# Mutating an antibody Fv against a malyl-CoA thioesterase protein

A phenylalanine, the only aromatic residue in the site, sits on a strand just ahead of a short loop in our target, a malyl-CoA thioesterase protein from Alphaproteobacteria. The binder is an antibody Fv. Every structure and binding effect here is inferred by computation, and none has been observed experimentally.

Target: MSDLVNLGAEAKVKYLDGDFIIEIPGTHVFCAVTGKPILMEMLRYWNVDLQEPYIDAAASLQAEQQRQLPDT

Starting Fv: VH: EVQLEESGGGLVTPGGSLRLSCAASGYTSDSYWMSWVRQTPEKRLEWVAFIHTDVSLTSYPDTVKGRFTISRDDAKNTLYLQMSSLQSEDTAMYYCTRYQGTSPKYWGRGTTLTVSS VL: QAVVTQESALTTSPGETVTLTCRSSTGAVTTGDKANWVQEKPDHLFTGLIGATSRRFAGVPVRFSGSLIGGKAALTITGAQTEDEAIYFCALRDSIQWVFGGGTKLTVL

Modelled complex:
Amino acid sequence: MSDLVNLGAEAKVKYLDGDFIIEIPGTHVFCAVTGKPILMEMLRYWNVDLQEPYIDAAASLQAEQQRQLPDT
Amino acid sequence: EVQLEESGGGLVTPGGSLRLSCAASGYTSDSYWMSWVRQTPEKRLEWVAFIHTDVSLTSYPDTVKGRFTISRDDAKNTLYLQMSSLQSEDTAMYYCTRYQGTSPKYWGRGTTLTVSS
Amino acid sequence: QAVVTQESALTTSPGETVTLTCRSSTGAVTTGDKANWVQEKPDHLFTGLIGATSRRFAGVPVRFSGSLIGGKAALTITGAQTEDEAIYFCALRDSIQWVFGGGTKLTVL
């Protein structure tokens, strides 16, 4: 398959320090910063307090920076 | 800044069809989700269509499934809502939204659809 | 198929702290519900305030904050101002769809 044409159902995940629990099975979650799908086997980055997954380290960093930005 | 301009609203009789358009301009990087949301005369907001632009994923609530089709034309940076089999309950102000991440941040000013005999 | 419920109206005064709530008919609101808060001002001007429960969008004043309180999503305005008079909608993600509350009319006197 080329680029994610046949996505299944979205998973429901509870994120923990160093691990996560799949509450409802699915093929993917969506990156909280980019909106891109993250296949469950590719999920490496998340924020436990916010319960947010991120597609990569750059998205994870951007989310942290956005939380700390003053009102603009 | 992202700017959204809806058009194509008007008066339609029951059973009719209409296509709404939403022209997007401004800064658009990192936004892959767009949707249509309507506000009824009773001031209730209802989500009516969703599209993920990167993976061609679309979704609709049961109230419009089979009657409404969301699509886009990347070359024109334009989002569409094709509506058919319109009913009086579809009367509303229709808003185009563009997401930041998975959250609808940007809203247009809306276009009015009236379905009336 | 969730019903999302908000206070119909609240009144506050400049400088006061006010909290608007957003409840789901299906149970406690969690971060998985991706609570969003949207402000409607006159002439159909809709502006996103908060996404994903607590993420303030750029350009939104810091007096607006989002959280979960007692199984509800909450929008707190710390030090309300007269320009905050508006209708505030919350939206929760129900499966693959968004479900909106009926909106809270906030009056600042």
């Amino acid at each position: 398959m080329s680029d994610l044409v046949n996505l299944g159902a979205e998973a429901k995940v509870k994120y923990l320090d160093g691990d996560f629990i799949i509450e409802i099975p699915g093929t993917h979650v969506f990156c909280a910063v980019t909106g891109k799908p993250i296949l469950m086997e590719m999920l490496r980055y998340w924020n436990v307090d916010l319960q947010e997954p991120y597609i990569d380290a750059a998205a994870s960093l951007q989310a942290e920076q956005q939380r700390q930005l003053p009102d603009t | 800044e992202v700017q959204l301009e809806e058009s194509g609203g008007g008066l339609v009789t029951p059973g009719g069809s209409l296509r709404l358009s939403c022209a997007a301009s401004g800064y658009t990087s990192d936004s892959y989700w767009m949707s249509w949301v309507r506000q009824t005369p009773e001031k209730r907001l209802e989500w009516v269509a969703f599209i993920h632009t990167d993976v061609s994923l679309t979704s609709y609530p049961d109230t419009v499934k089979g009657r409404f089709t969301i699509s886009r034309d990347d070359a024109k940076n334009t989002l569409y809502l094709q509506m058919s089999s319109l009913q009086s309950e579809d009367t509303a102000m229709y808003y185009c939204t563009r997401y930041q991440g998975t959250s609808p941040k940007y809203w247009g000013r809306g276009t009015t659809l009236t379905v009336s005999s | 198929q969730a019903v999302v419920t908000q206070e119909s109206a609240l009144t506050t005064s400049p400088g006061e702290t006010v909290t608007l709530t957003c409840r789901s008919s299906t149970g406690a609101v969690t971060t998985g519900d991706k609570a969003n808060w949207v402000q409607e001002k006159p002439d159909h001007l809709f502006t996103g305030l908060i996404g994903a429960t607590s993420r303030r969008f750029a350009g939104v004043p810091v007096r607006f904050s989002g959280s979960l309180i007692g199984g509800k999503a909450a929008l707190t305005i710390t030090g309300a101002q007269t320009e905050d008079e508006a209708i505030y909608f919350c939206a929760l993600r129900d499966s693959i769809q968004w479900v909106f509350g009926g909106g809270t009319k906030l009056t600042v006197l």

Numbering runs sequentially along each chain and follows no antibody scheme. Each design is made from, and compared with, the best one so far, which we call the reference.

## Design 1: heavy-chain T102W

Heavy-chain Thr102, in CDR-H3, grazes target Phe30, Cys31, Ala32 and Gly35. What the T102W variant does to predicted binding, relative to the reference, is reduce it. The complex cannot be placed reliably, so there are no new contacts to read. Perhaps an indole fits poorly where compact threonine sits. The reference stays.

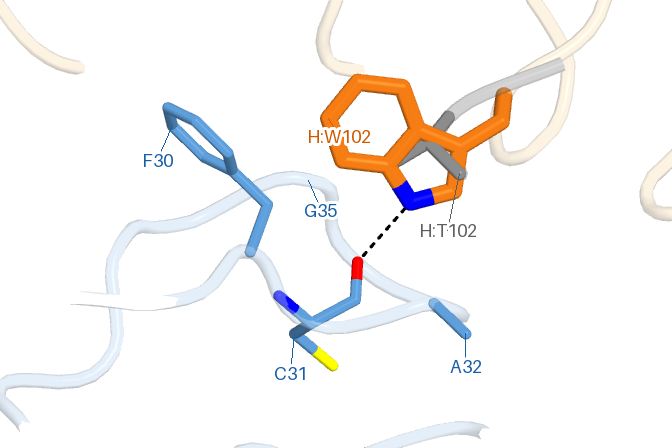
Heavy-chain T102W, with the old side chain in gray, the new one in orange, and target Phe30, Cys31, Ala32 and Gly35 in blue. In every panel, a dashed line is a polar contact in that particular model; only those that persist from model to model count as bonds in the text.

## Design 2: heavy-chain Y32V and light-chain A58T

Heavy-chain Tyr32, in CDR-H1, rests against target Lys36, while light-chain Ala58, in CDR-L2, has no consistent partner. Honestly, the double mutant looks like a wash in the prediction. Heavy-chain Val32 meets target Gly35 and Lys36, and light-chain Thr58 brushes target Thr72. Valine may supply enough nonpolar surface to stand in for the ring. Neither mutation is kept.

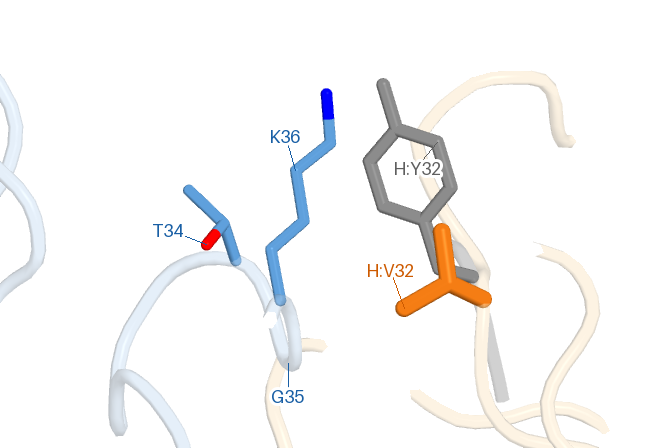
Heavy-chain Y32V with target Thr34, Gly35 and Lys36.

## Design 3: heavy-chain W33T

Heavy-chain Trp33, in CDR-H1, lies against target Phe30 and Gly35 and hydrogen-bonds to the Gly35 backbone. For W33T, the computed call is much worse. No dependable binding arrangement emerges. Glycine leaves its backbone accessible to a flat ring, and threonine is probably too short to replace either the indole's surface or its hydrogen bond. Trp33 stays.

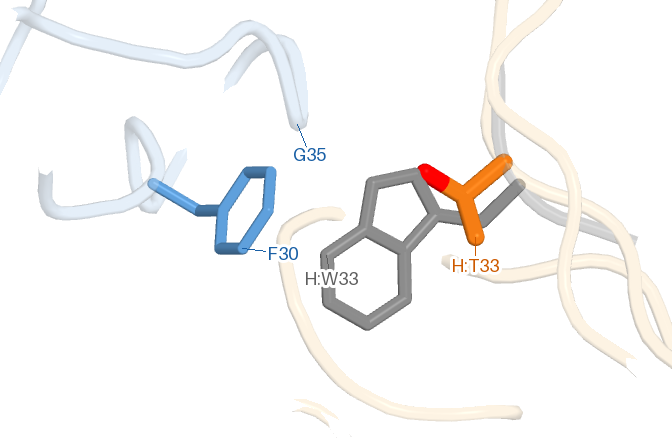
Heavy-chain W33T with target Phe30 and Gly35.

## Design 4: light-chain A58S

Light-chain Ala58 makes no lasting contact with the target. What A58S does to predicted binding is essentially nothing. Serine finds no partner either, so its hydroxyl presumably stays in water. The reference is unchanged.

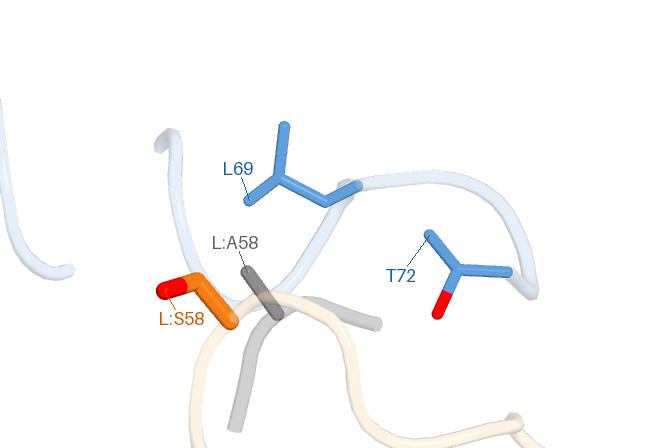
Light-chain A58S with target Leu69 and Thr72.

## Design 5: heavy-chain Q100N

Heavy-chain Gln100, in CDR-H3, just reaches target Gln66. As modelled, the Q100N mutant looks like a wash. The shorter amide gives up that touch, which suggests it was worth little. We keep glutamine.

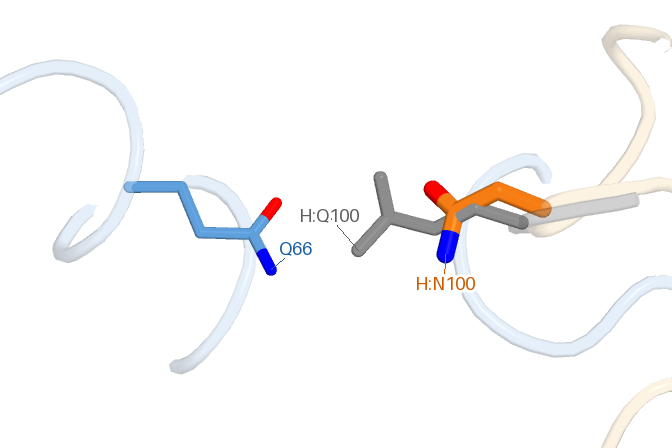
Heavy-chain Q100N with target Gln66.

## Design 6: heavy-chain T102S

This mutation removes a methyl group from heavy-chain Thr102, which skims target Phe30, Cys31, Ala32 and Gly35. The predicted call on T102S is much worse, and the Fv finds no convincing placement. Since both larger and smaller replacements lose, threonine's branched shape may fit the space or support the CDR-H3 conformation. Its faint contacts alone do not explain so large a loss. Thr102 stays.

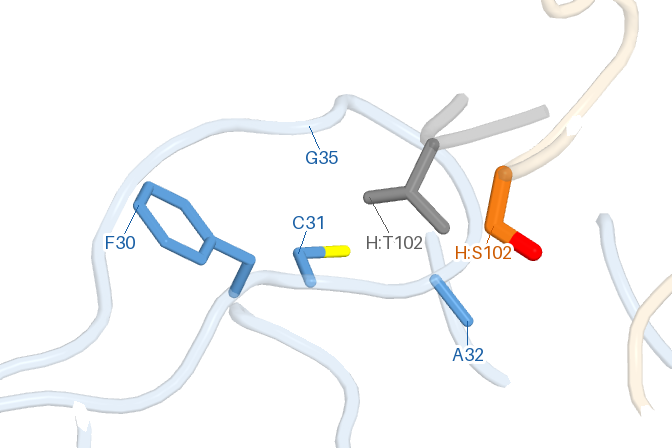
Heavy-chain T102S with target Phe30, Cys31, Ala32 and Gly35.

## Design 7: heavy-chain D30F and light-chain R93K

Heavy-chain Asp30, in CDR-H1, lightly touches target Val33, Thr34 and Gln62. Light-chain Arg93, in CDR-L3, forms a salt bridge with target Glu10. What this pair does to predicted binding is reduce it sharply, leaving no trustworthy structure. Lysine keeps the charge but lacks arginine's reach and forked hydrogen bonding, while phenylalanine replaces a small acid with a bulky ring. Either could be responsible, and both are dropped.

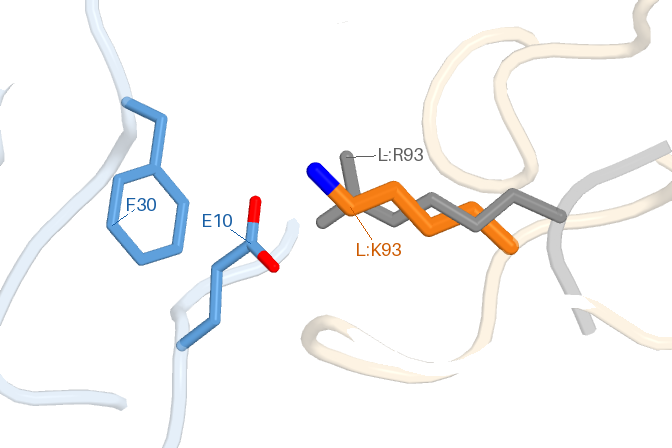
Light-chain R93K with target Glu10 and Phe30.

## Design 8: heavy-chain D30H and T102M

Heavy-chain Asp30 brushes target Val33, Thr34 and Gln62, and heavy-chain Thr102 brushes the patch around target Phe30. Honestly, this mutant looks like a large step backward in the prediction. Its position on the target is uncertain. The loss fits the earlier sensitivity of Thr102, but we cannot separate out the histidine's share. The reference stands.

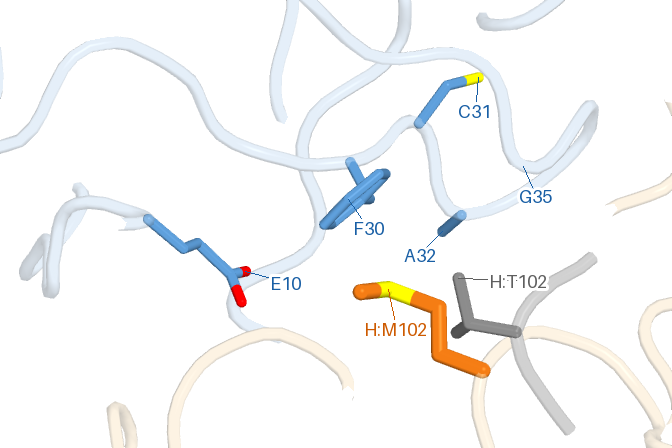
Heavy-chain T102M with target Glu10, Phe30, Cys31, Ala32 and Gly35.

## Design 9: heavy-chain Y32N

Heavy-chain Tyr32 leans on target Lys36. For Y32N, the computed call is worse, with no reliable complex to inspect. Much of a lysine side chain is hydrocarbon, so tyrosine or valine may suit it better than a small polar amide does. Tyrosine stays.

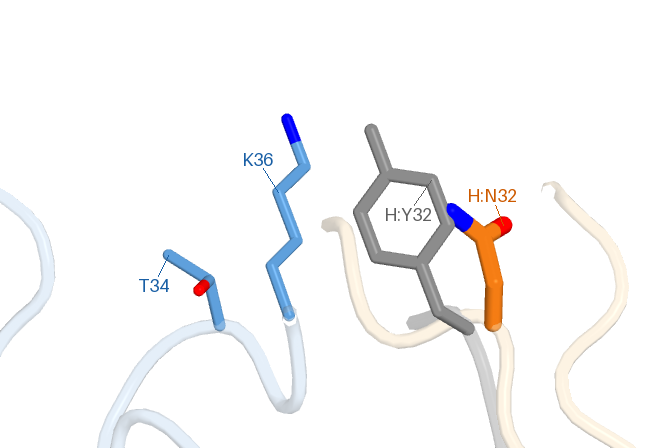
Heavy-chain Y32N with target Thr34 and Lys36.

## Design 10: light-chain G32Y

Light-chain Gly32, in CDR-L1, has no persistent target contact. What G32Y does to predicted binding is improve it, and this design becomes the reference.

The tyrosine settles against target strand residues Lys12, Val13 and Glu23, hydrogen-bonding to the Val13 backbone and to Glu23. Its ring covers surface and its hydroxyl can both donate and accept, which probably explains the gain. Elsewhere, heavy-chain His52 and Asp54 pick up target Lys36, and light-chain Ser95 gains a backbone hydrogen bond to target Glu10. Light-chain Thr31 lets go of target Gln51.

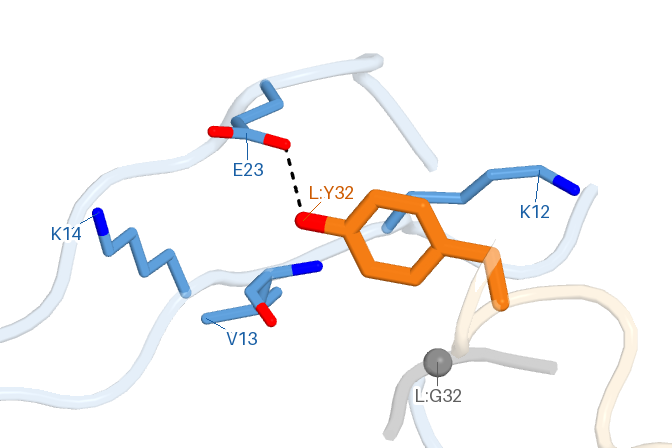
Light-chain G32Y with target Lys12, Val13, Lys14 and Glu23.

## Design 11: heavy-chain T102P

Heavy-chain Thr102 still makes glancing contact with target Phe30, Cys31, Ala32 and Gly35. As modelled, the T102P mutant looks like a step backward. Proline holds no regular contact, although heavy-chain Val55 now meets target Lys36. Proline lacks threonine's shape and restricts the backbone, either of which could disturb the loop's fit. It is not kept.

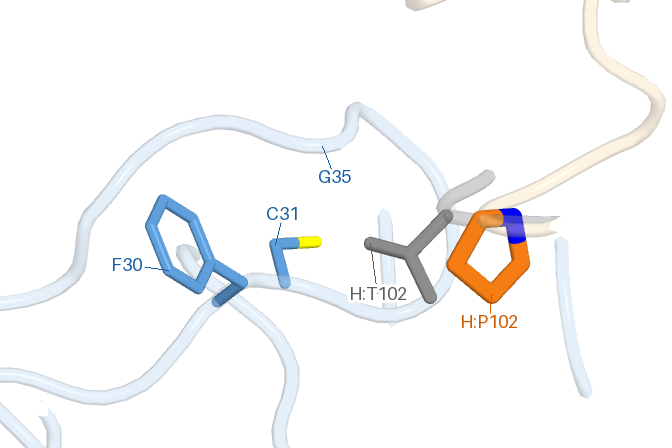
Heavy-chain T102P with target Phe30, Cys31 and Gly35.

## Design 12: heavy-chain S56D

Heavy-chain Ser56, in CDR-H2, has no stable partner on the target. The predicted call on S56D is no real difference. Aspartate only grazes target Met1, so the new charge probably remains mostly solvated. We keep serine.

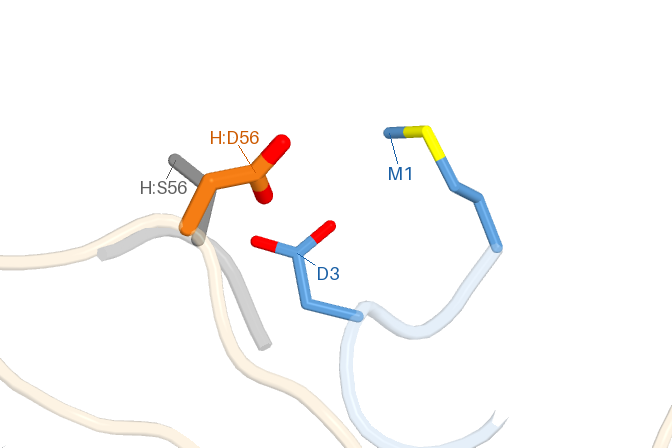
Heavy-chain S56D with target Met1 and Asp3.

## Design 13: heavy-chain W33L

Heavy-chain Trp33 covers target Phe30 and Gly35 and hydrogen-bonds to the latter's backbone. What W33L does to predicted binding is reduce it greatly. Leucine still meets Gly35 but loses Phe30 and the hydrogen bond, and the bond from light-chain Ser95 to target Glu10 also disappears. Taken with W33T, this suggests the position needs the indole's breadth and its NH donor, beyond simple hydrophobicity. Trp33 stays.

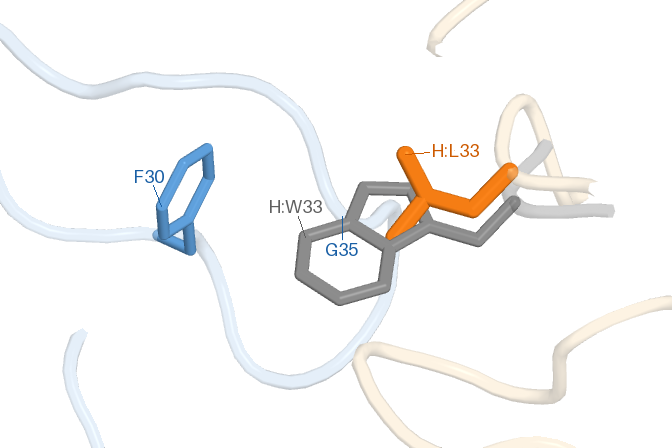
Heavy-chain W33L with target Phe30 and Gly35.

## Design 14: light-chain S95I

Light-chain Ser95, in CDR-L3, makes a backbone hydrogen bond to target Glu10. Honestly, the S95I mutant looks like a major step backward in the prediction. No credible arrangement of the complex results. Side chains can matter even to a backbone bond: a bulky, branched isoleucine may crowd the loop out of position. Serine stays.

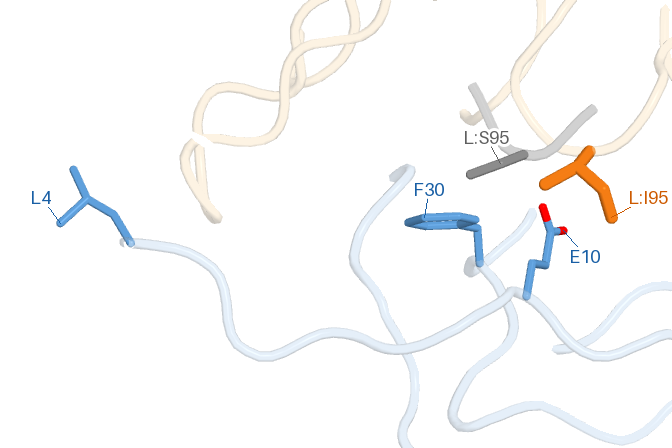
Light-chain S95I with target Leu4, Glu10 and Phe30.

## Design 15: heavy-chain Y32F and S59R

In the current reference, heavy-chain Tyr32 rests on target Thr34, and heavy-chain Ser59, in CDR-H2, brushes target Asp3. For this pair, the computed call is worse. The new phenylalanine contacts target Thr34 and Lys36, the arginine finds no lasting partner, and light-chain Ser95 loses its bond to target Glu10. The preserved ring contacts make arginine a plausible cause, but the missing hydroxyl could also matter. Neither mutation is kept.

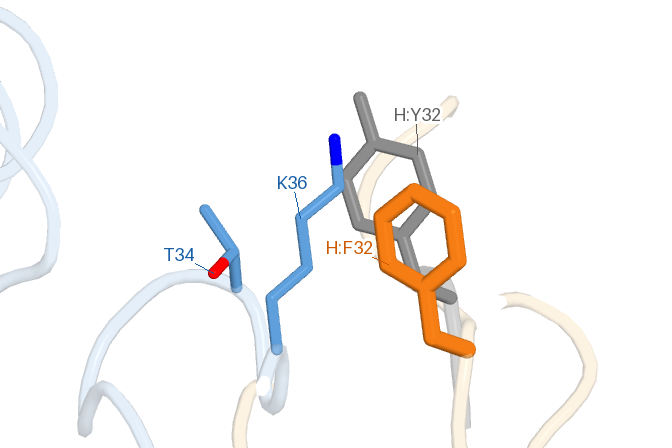
Heavy-chain Y32F with target Thr34 and Lys36.

## Design 16: light-chain I96V

Light-chain Ile96, in CDR-L3, sits against the hydrophobic target residues Leu4 and Phe30. What I96V does to predicted binding is improve it, and the mutation joins G32Y in the reference. Valine touches the same residues, so the contacts do not explain the gain. The smaller side chain may simply fit with less strain.

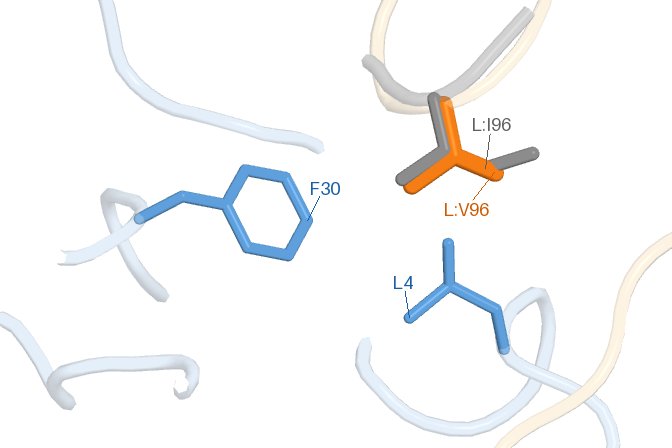
Light-chain I96V with target Leu4 and Phe30.

## Design 17: heavy-chain H52L and K105R

Heavy-chain His52, in CDR-H2, hydrogen-bonds to the backbones of target Thr34 and Lys36 and lies against Gly35 and Lys36. Heavy-chain Lys105, in CDR-H3, makes no sustained contact. As modelled, the double mutant looks like an improvement, and both mutations are kept.

The leucine rests on target Pro37, while the arginine has no regular partner. Heavy-chain Tyr32 gains a backbone-to-backbone hydrogen bond with target Thr34 and contact with target Lys36. Leucine suits proline's nonpolar ring and may let CDR-H1 seat better, but neither mutation is tested alone, so the credit belongs to the pair.

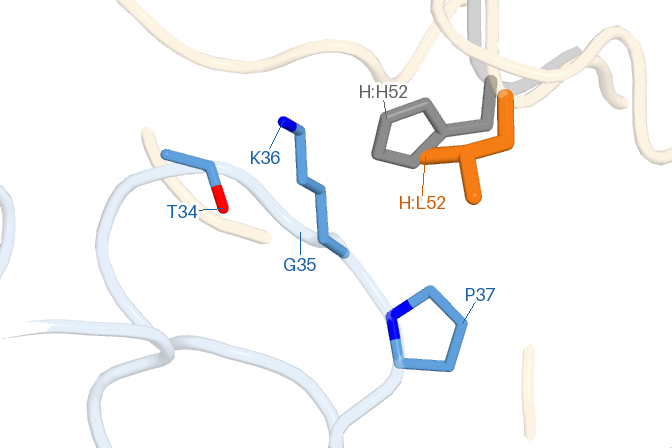
Heavy-chain H52L with target Thr34, Gly35, Lys36 and Pro37.

## The resulting Fv

Design 17 is the best overall, with a confidently modelled interface and far better predicted binding than the start. It carries light-chain G32Y and I96V and heavy-chain H52L and K105R.

Final Fv: VH: EVQLEESGGGLVTPGGSLRLSCAASGYTSDSYWMSWVRQTPEKRLEWVAFILTDVSLTSYPDTVKGRFTISRDDAKNTLYLQMSSLQSEDTAMYYCTRYQGTSPRYWGRGTTLTVSS VL: QAVVTQESALTTSPGETVTLTCRSSTGAVTTYDKANWVQEKPDHLFTGLIGATSRRFAGVPVRFSGSLIGGKAALTITGAQTEDEAIYFCALRDSVQWVFGGGTKLTVL

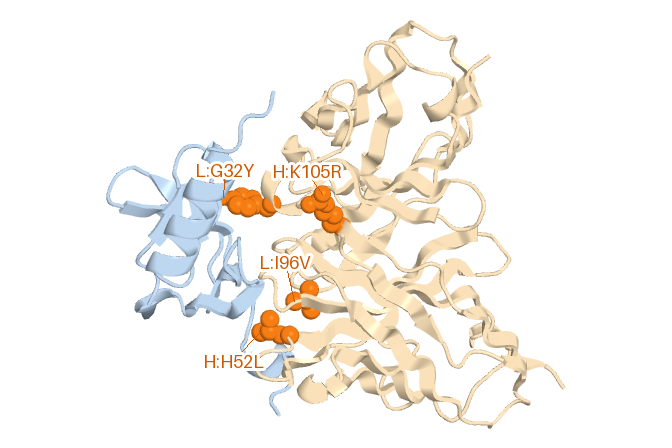
The whole final complex, with the target in pale blue, the binder in pale orange, and side chains that differ from the start as orange spheres.

## What this target wants

The predictions favor a binder built around target Phe30 and the stretch running to Pro37. They favor tryptophan at heavy-chain 33, covering Phe30 and bonding to the Gly35 backbone, and valine at light-chain 96, against target Leu4 and Phe30. Heavy-chain 102 does best as threonine despite its light contacts, and heavy-chain 32 appears to need nonpolar surface. Heavy-chain Leu52 beside target Pro37 is favored in company with heavy-chain Arg105.

Around that core, they favor tyrosine at light-chain 32, reaching target Lys12, Val13 and Glu23, and a small serine at light-chain 95. The best model also has salt bridges from light-chain Arg93 to target Glu10, light-chain Arg55 to target Glu52, and heavy-chain Asp54 to target Lys36, though none is tested in isolation.

The predictions argue against shrinking heavy-chain Trp33, replacing heavy-chain Thr102, putting a small amide at heavy-chain 32, or adding branched bulk at light-chain 95. Modest changes at light-chain 58 and heavy-chain 56 and 100, on the fringe of the interface, are expected to do little.